# Varying a minibinder against a CHY-type zinc-finger protein

A tryptophan, set between two histidines in a loop, was the most distinctive residue of this site on the putative CHY-type Zn-finger protein from Corynebacterium renale. All structures and binding effects here were computed, and however plausible, none was measured.

Target sequence: MPIIGINTDHAGRCAHWHSDADVVANKCAACQEFFACYLCHNALRNHTFAPMPLDQEAVMCGSCGYRMDYRAYTGRRACPGCGHSFNSGCQNHGNLYFDLGNT

Starting minibinder, 65 residues: QSMLERMRREYAKAPDEELIPLQDDNNRRAAAGEVTQEEKMELYMELLARMIRYYERHGKPLPPQ

The predicted pose of the binder on its target:
Amino acid sequence: MPIIGINTDHAGRCAHWHSDADVVANKCAACQEFFACYLCHNALRNHTFAPMPLDQEAVMCGSCGYRMDYRAYTGRRACPGCGHSFNSGCQNHGNLYFDLGNT
Amino acid sequence: QSMLERMRREYAKAPDEELIPLQDDNNRRAAAGEVTQEEKMELYMELLARMIRYYERHGKPLPPQ
């Protein structure tokens, strides 16, 4: 259950965002690896974070490893698997992490 | 001088509120081949240090842009 990032703890809290609730990791469609955040990805890779198709399990709770797709994740305030809180601010980055299309 | 030195000077002038957009700018230029991965990482770490100091001063991270 590796979560890649800079100064990243066991739950995926990285140097950029490390409040208790910053435990959501996203998979890059190009790398197929989970990153703590897009800034960590863009620093460590030679390409920009590639958004994931909505029907793939590209979201992981770093607290327990529970995986979910966009529909299962969006709007949630806590992990369905373990109940750990999610940072509501993560919702502001949806276009970076998910291929939402033109709609 | 080099693109790295120009970017470093420009980034040093920017207020802390622009640090996330500057990280995005650094990534854009590296993806376009204007700086190497090593140069990108150098600037990334400089900007990150400022973001961490911002967090320390305010007790919370920079808000999303």

That tryptophan was target W17. The binder's helix 2 faced target Y38, N42 and T48, its helix 3 ran from target A43 to H18, and its C-terminal loop lay against W17. Each variant was made from the template, the best design up to that point, and every mutation refers to the binder.

## Y55V/P61I

Y55 in helix 3 had rested against target H18, and loop residue P61 against target W17. The predicted verdict on Y55V/P61I was a greatly impaired binder, with no reliable pose. Valine's short reach or the loss of proline's rigidity could have been responsible.

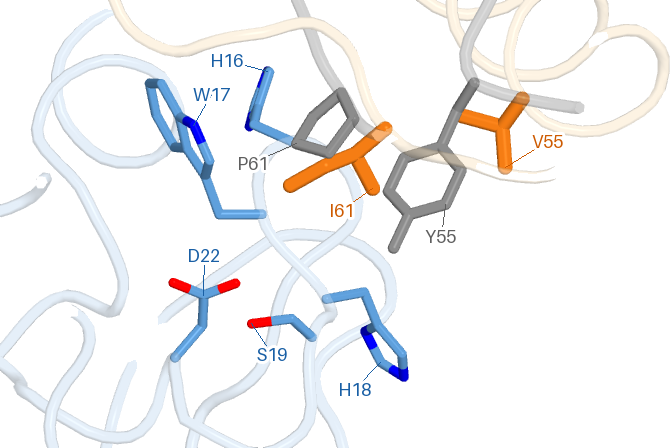
Y55V/P61I near target H16, W17 and H18, with old side chains gray, new ones orange and target residues blue. Only one of the repeated predictions is pictured each time, with dashes for its possible hydrogen bonds; the description keeps to bonds found in a majority of the models.

## Y44Q

Y44 in helix 3 had packed against target I6, H16 and A43 and hydrogen-bonded to H16. Predicted affinity following Y44Q turned out far lower, and no convincing complex formed. Glutamine can hydrogen-bond too, so the flat ring was probably what was missed.

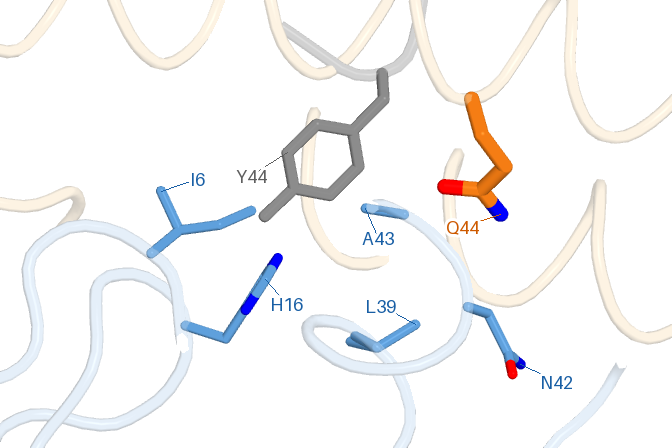
Y44Q among target I6, H16, L39 and A43.

## L48E/L62Y

L48 in helix 3 had lain against target A15 and H16, while L62 in the loop grazed target W17. In the modelling, L48E/L62Y performed far worse than the template and had no dependable pose. Burying a charge beside A15 may have been costly, though the tyrosine could also have interfered.

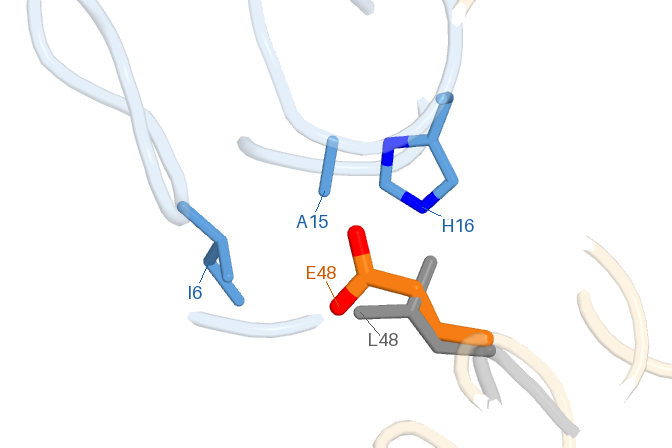
L48E laid onto the earlier design's pose, beside target I6, A15 and H16.

## A31Q/H58N

A31 in helix 2 had only brushed target T48, and H58 in helix 3 had no lasting target contact. With A31Q/H58N introduced, the computed verdict was improvement, and this variant became the template.

Q31 reached target H47, while N58 stayed off the interface. Binder I20 and D24 gained packing against target W17 and Y38 respectively, and the L62 backbone bonded to W17, although M41 lost target L44. Glutamine's extra reach plausibly helped, but neither mutation was tested alone.

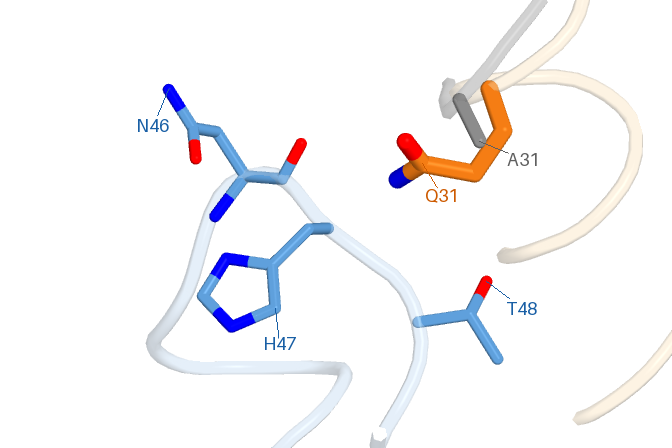
A31Q beside target N46, H47 and T48.

## Y44R/Q65M

Y44 had held target I6, H16 and A43, and the backbone of terminal Q65 had bonded to target H93. Y44R/Q65M was predicted to reduce affinity sharply, leaving no credible pose. A flexible, charged arginine seemed a poor substitute for the ring, although Q65M may have contributed.

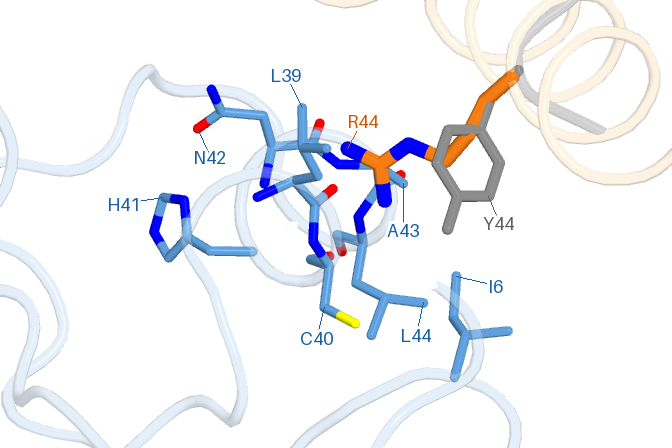
Y44R laid onto the earlier design's pose, near target I6, L39, N42 and A43.

## N27H/P61M

N27 in helix 2 had packed against target N42 and hydrogen-bonded to T48, while P61 sat on target W17. The modelled verdict on N27H/P61M was a roughly equivalent binder, so the template stayed.

H27 kept asparagine's contacts, adding target H47 and a bond to the N42 backbone. M61 spread across target W17, H18 and S19. These extra contacts did not translate into a predicted gain.

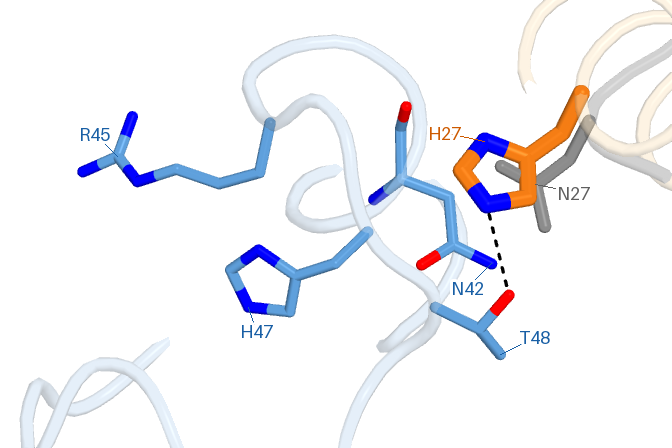
N27H among target N42, H47 and T48.

## K40Q/P64A

K40 in helix 3 had bonded to the backbone of target N42, A43 and R45, and loop residue P64 had packed against target W17 and G89. Expected affinity following K40Q/P64A was much lower, with no settled pose. Lysine's ammonium group suits clustered backbone carbonyls, which a shorter, neutral glutamine may have served poorly. Alanine also offered W17 less surface.

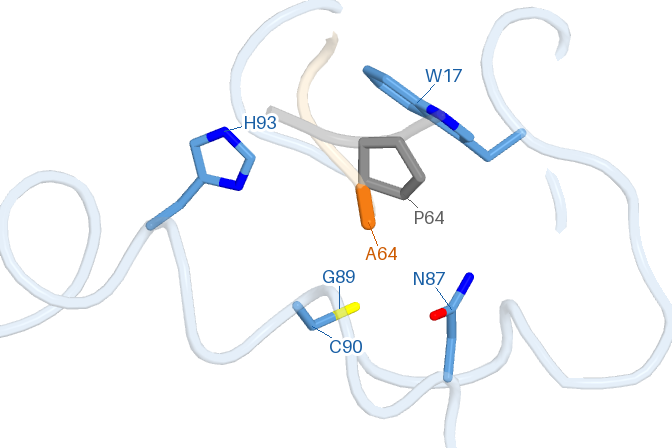
P64A near target W17, G89 and H93.

## N27Q/Q65N

N27 had engaged target N42 and T48, and the Q65 backbone target H93. Against the target, N27Q/Q65N was predicted to perform worse than the template.

Q27 preserved its contacts, but N65 only skimmed target N92 and H93. Binder Q31 traded target H47 for a bond to the T48 backbone, and K40 lost its bond to target A43. The longer residue 27 may have nudged its neighbours, or the loosened tail may have mattered.

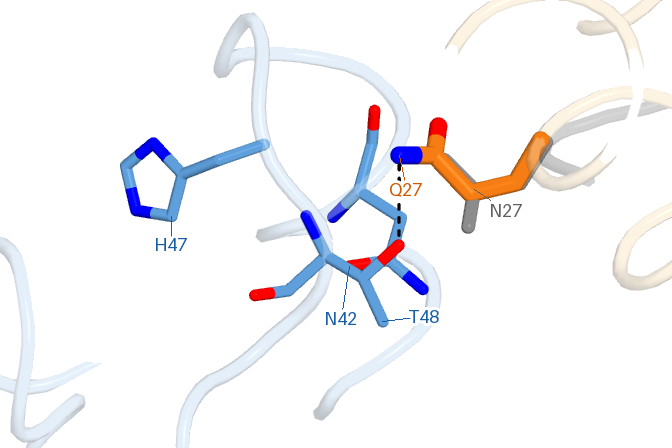
N27Q beside target N42, H47 and T48.

## D24L/N27Q

D24 in helix 2 had packed against and hydrogen-bonded to target Y38, while N27 met target N42 and T48. With D24L/N27Q, the prediction was severe impairment and no trustworthy pose. N27Q had still docked in the preceding variant, so suspicion fell on leucine, whose side chain cannot accept a hydrogen bond from tyrosine.

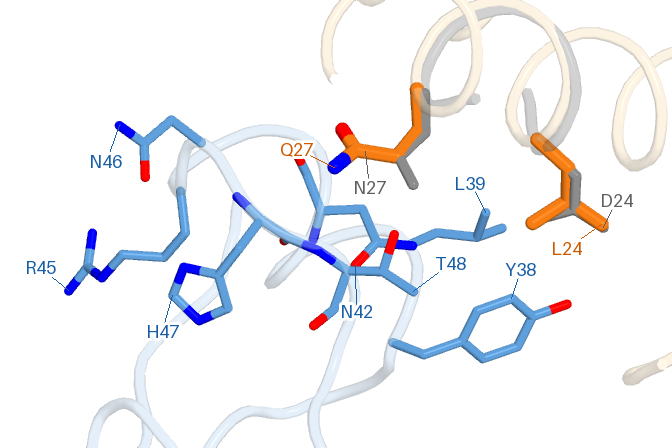
D24L/N27Q near target Y38, N42 and T48.

## Q37R/M51I

In helix 3, Q37 had lain against target N46 and M51 against target H16. Q37R/M51I was predicted to weaken binding greatly.

R37 hardly met N46, while I51 retained H16. Target H16 lost its hydrogen bond to binder Y44 and gained one to Q23. Branched isoleucine may have disturbed the packing there, or arginine may have been unwelcome near target R45.

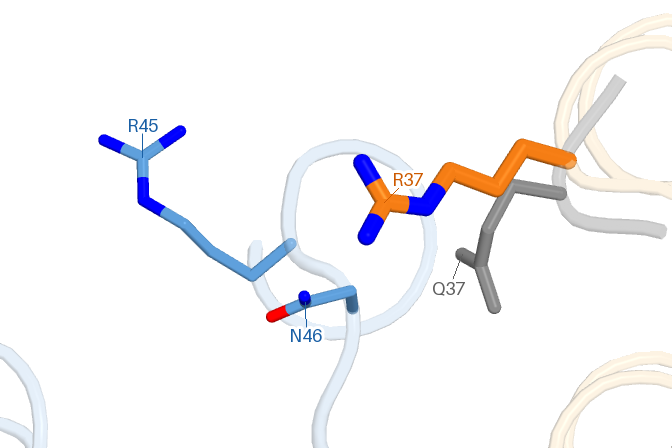
Q37R beside target R45 and N46.

## I20L/P64K

I20 in helix 2 had packed against target W17 and L39, and P64 against target W17 and G89. The computed verdict on I20L/P64K was a much poorer binder.

K64 added target C90, H93 and a salt bridge to target D22. However, L20 let go of L39, and binder D24 lost its hold on target Y38. The salt bridge apparently could not offset those helix 2 losses.

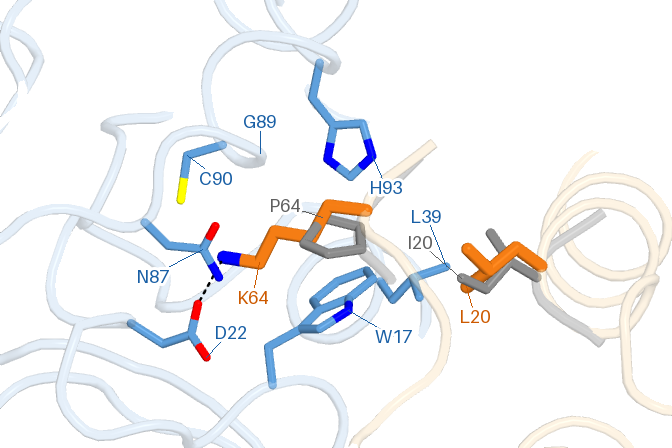
I20L/P64K near target W17, D22, L39 and H93.

## Y55E

Y55 had packed against target H18. Predicted affinity following Y55E turned out far higher, and the variant became the template.

E55 hydrogen-bonded to H18, and this lone mutation could take the credit. A carboxylate is a good acceptor for a histidine NH, so H18 seemingly preferred a polar partner to ring packing. The valine tried earlier could offer no such bond.

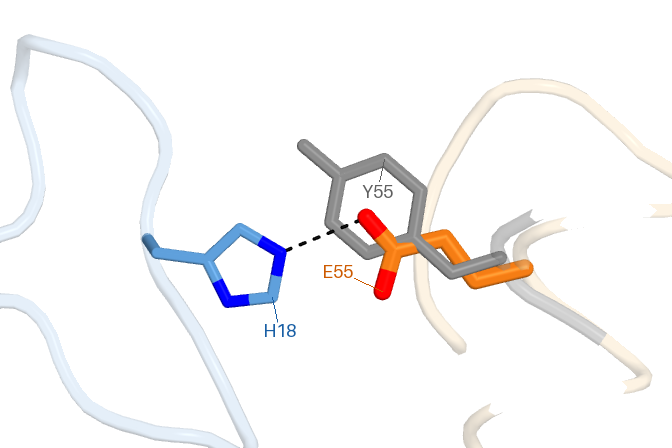
Y55E beside target H18.

## K40Q/M51L

K40 had bonded to the backbone of target N42, A43 and R45, while M51 touched target H16. K40Q/M51L performed far worse than the template in the prediction and found no reliable pose. Both K40Q variants had now lost the pose, which implicated the lysine without isolating it.

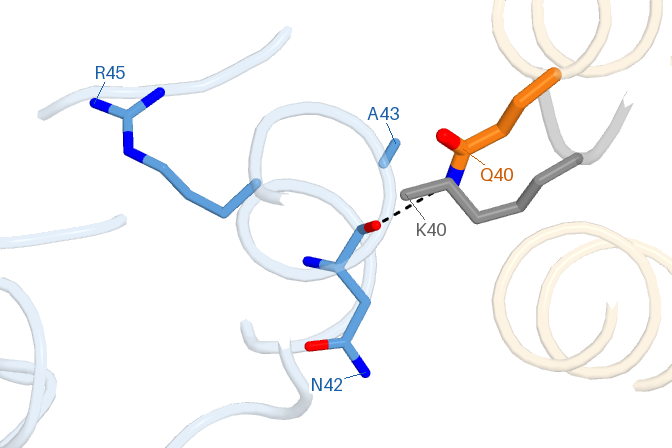
K40Q near target N42, A43 and R45.

## Q23I/L48Q

Q23 in helix 2 had grazed target L39, and L48 had packed against target A15. With Q23I/L48Q introduced, the modelled result was strong impairment.

I23 settled against L39, but Q48 made only glancing contact with target I6, N7 and A15, and binder N27 lost its bond to target T48. Together with L48E, this suggested that position 48 needed a nonpolar side chain.

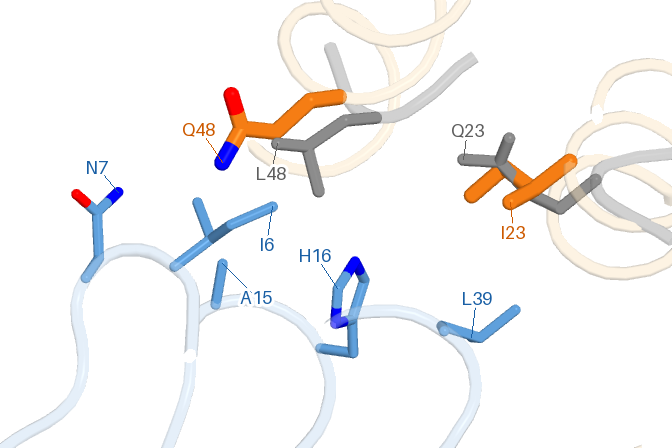
Q23I/L48Q near target I6, A15, H16 and L39.

## L62F

The L62 backbone had hydrogen-bonded to target W17. L62F was predicted to reduce affinity greatly.

F62 lost that bond and scarcely reached W17, and binder P64 also came off the tryptophan. The bulkier ring probably reshaped the loop, which may also have happened with L62Y.

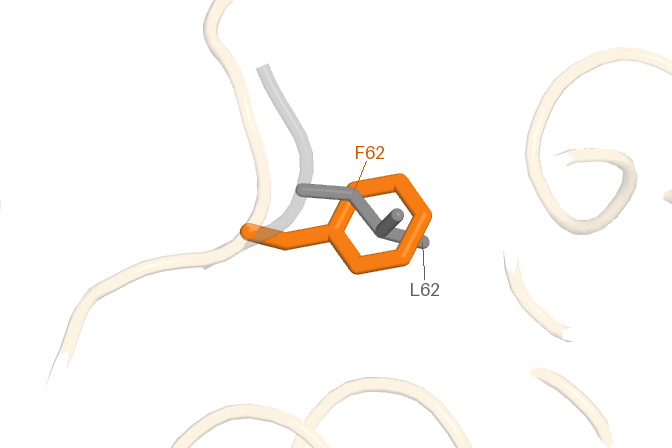
L62F, with no target residue close enough to be drawn.

## Q23R/D24E

Q23 had brushed target L39, while D24 bonded to target Y38. The predicted verdict on Q23R/D24E was a heavily impaired binder.

The pose shifted. R23 packed against L39, but E24 left Y38. Despite new contacts elsewhere, binder I20 lost target W17, and N27 lost target N42 and T48. Keeping the charge at position 24 was not enough here, perhaps because aspartate's length mattered.

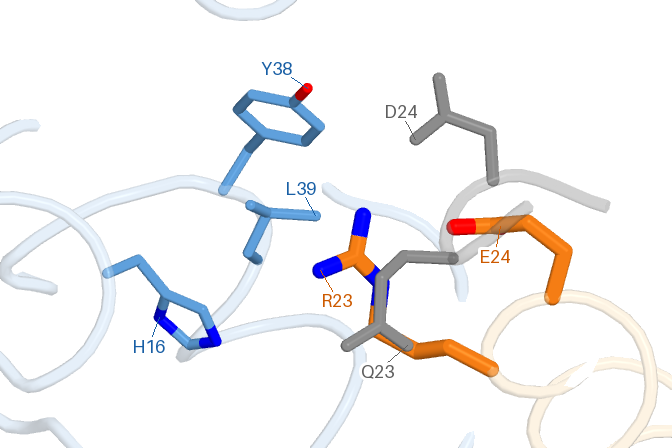
Q23R/D24E near target H16, Y38 and L39.

## Y44H/P64L

Y44 had packed against target I6, H16 and A43 and bonded to H16, while P64 rested on target W17. In the modelling, Y44H/P64L bound better than the template and replaced it.

H44 kept the H16 bond and packed against target H16, L39 and A43. L64 covered target W17, Y38 and H93, with its backbone bonded to H93. Binder M41 regained target L44, and L48 regained target H16. Unlike glutamine or arginine, histidine preserved a hydrogen-bonding ring, and leucine offered broader nonpolar contact, but their shares of the gain were unresolved.

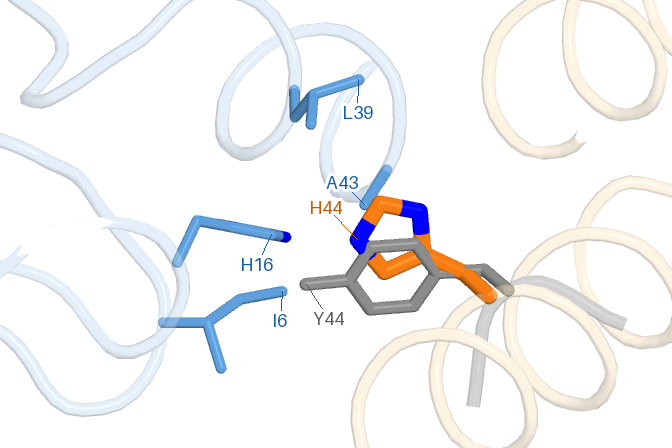
Y44H among target I6, H16, L39 and A43.

## The resulting design

The best design carried A31Q/Y44H/Y55E/H58N/P64L. It was predicted to bind far better than the start, with a confidently modelled interface.

Final sequence: QSMLERMRREYAKAPDEELIPLQDDNNRRAQAGEVTQEEKMELHMELLARMIRYEERNGKPLPLQ

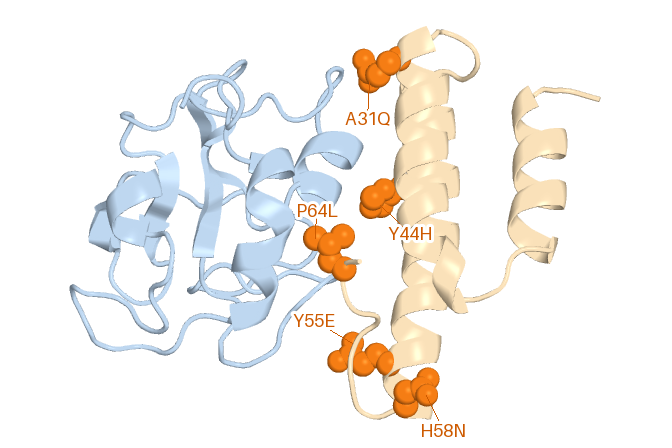
The final complex, with the target pale blue, the binder pale orange and side chains that differ from the start as orange spheres.

## What this target wanted

Along the binder's helix 3, the predictions favored glutamate at 55 for target H18 and a hydrogen-bonding ring at 44 for target H16. Less directly, they supported lysine at 40 for the target backbone around A43, leucine at 48 against target A15, and methionine at 51 against H16.

In helix 2, they favored I20 against target W17, a short acid at 24 for target Y38, asparagine or histidine at 27 for target T48, and glutamine at 31 reaching target H47. In the loop, they favored L62 with its backbone bonded to W17, and leucine at 64 spanning target W17, Y38 and H93.

The predictions disfavored glutamine or arginine at 44, polar residues at 48, aromatics at 62, and the replacements tried for D24 and K40. Most of this evidence came from paired mutations, with only Y44Q, Y55E and L62F tested alone. Added contacts did not raise predicted affinity in variants that gave up the hydrogen bonds to target H16, Y38 or T48.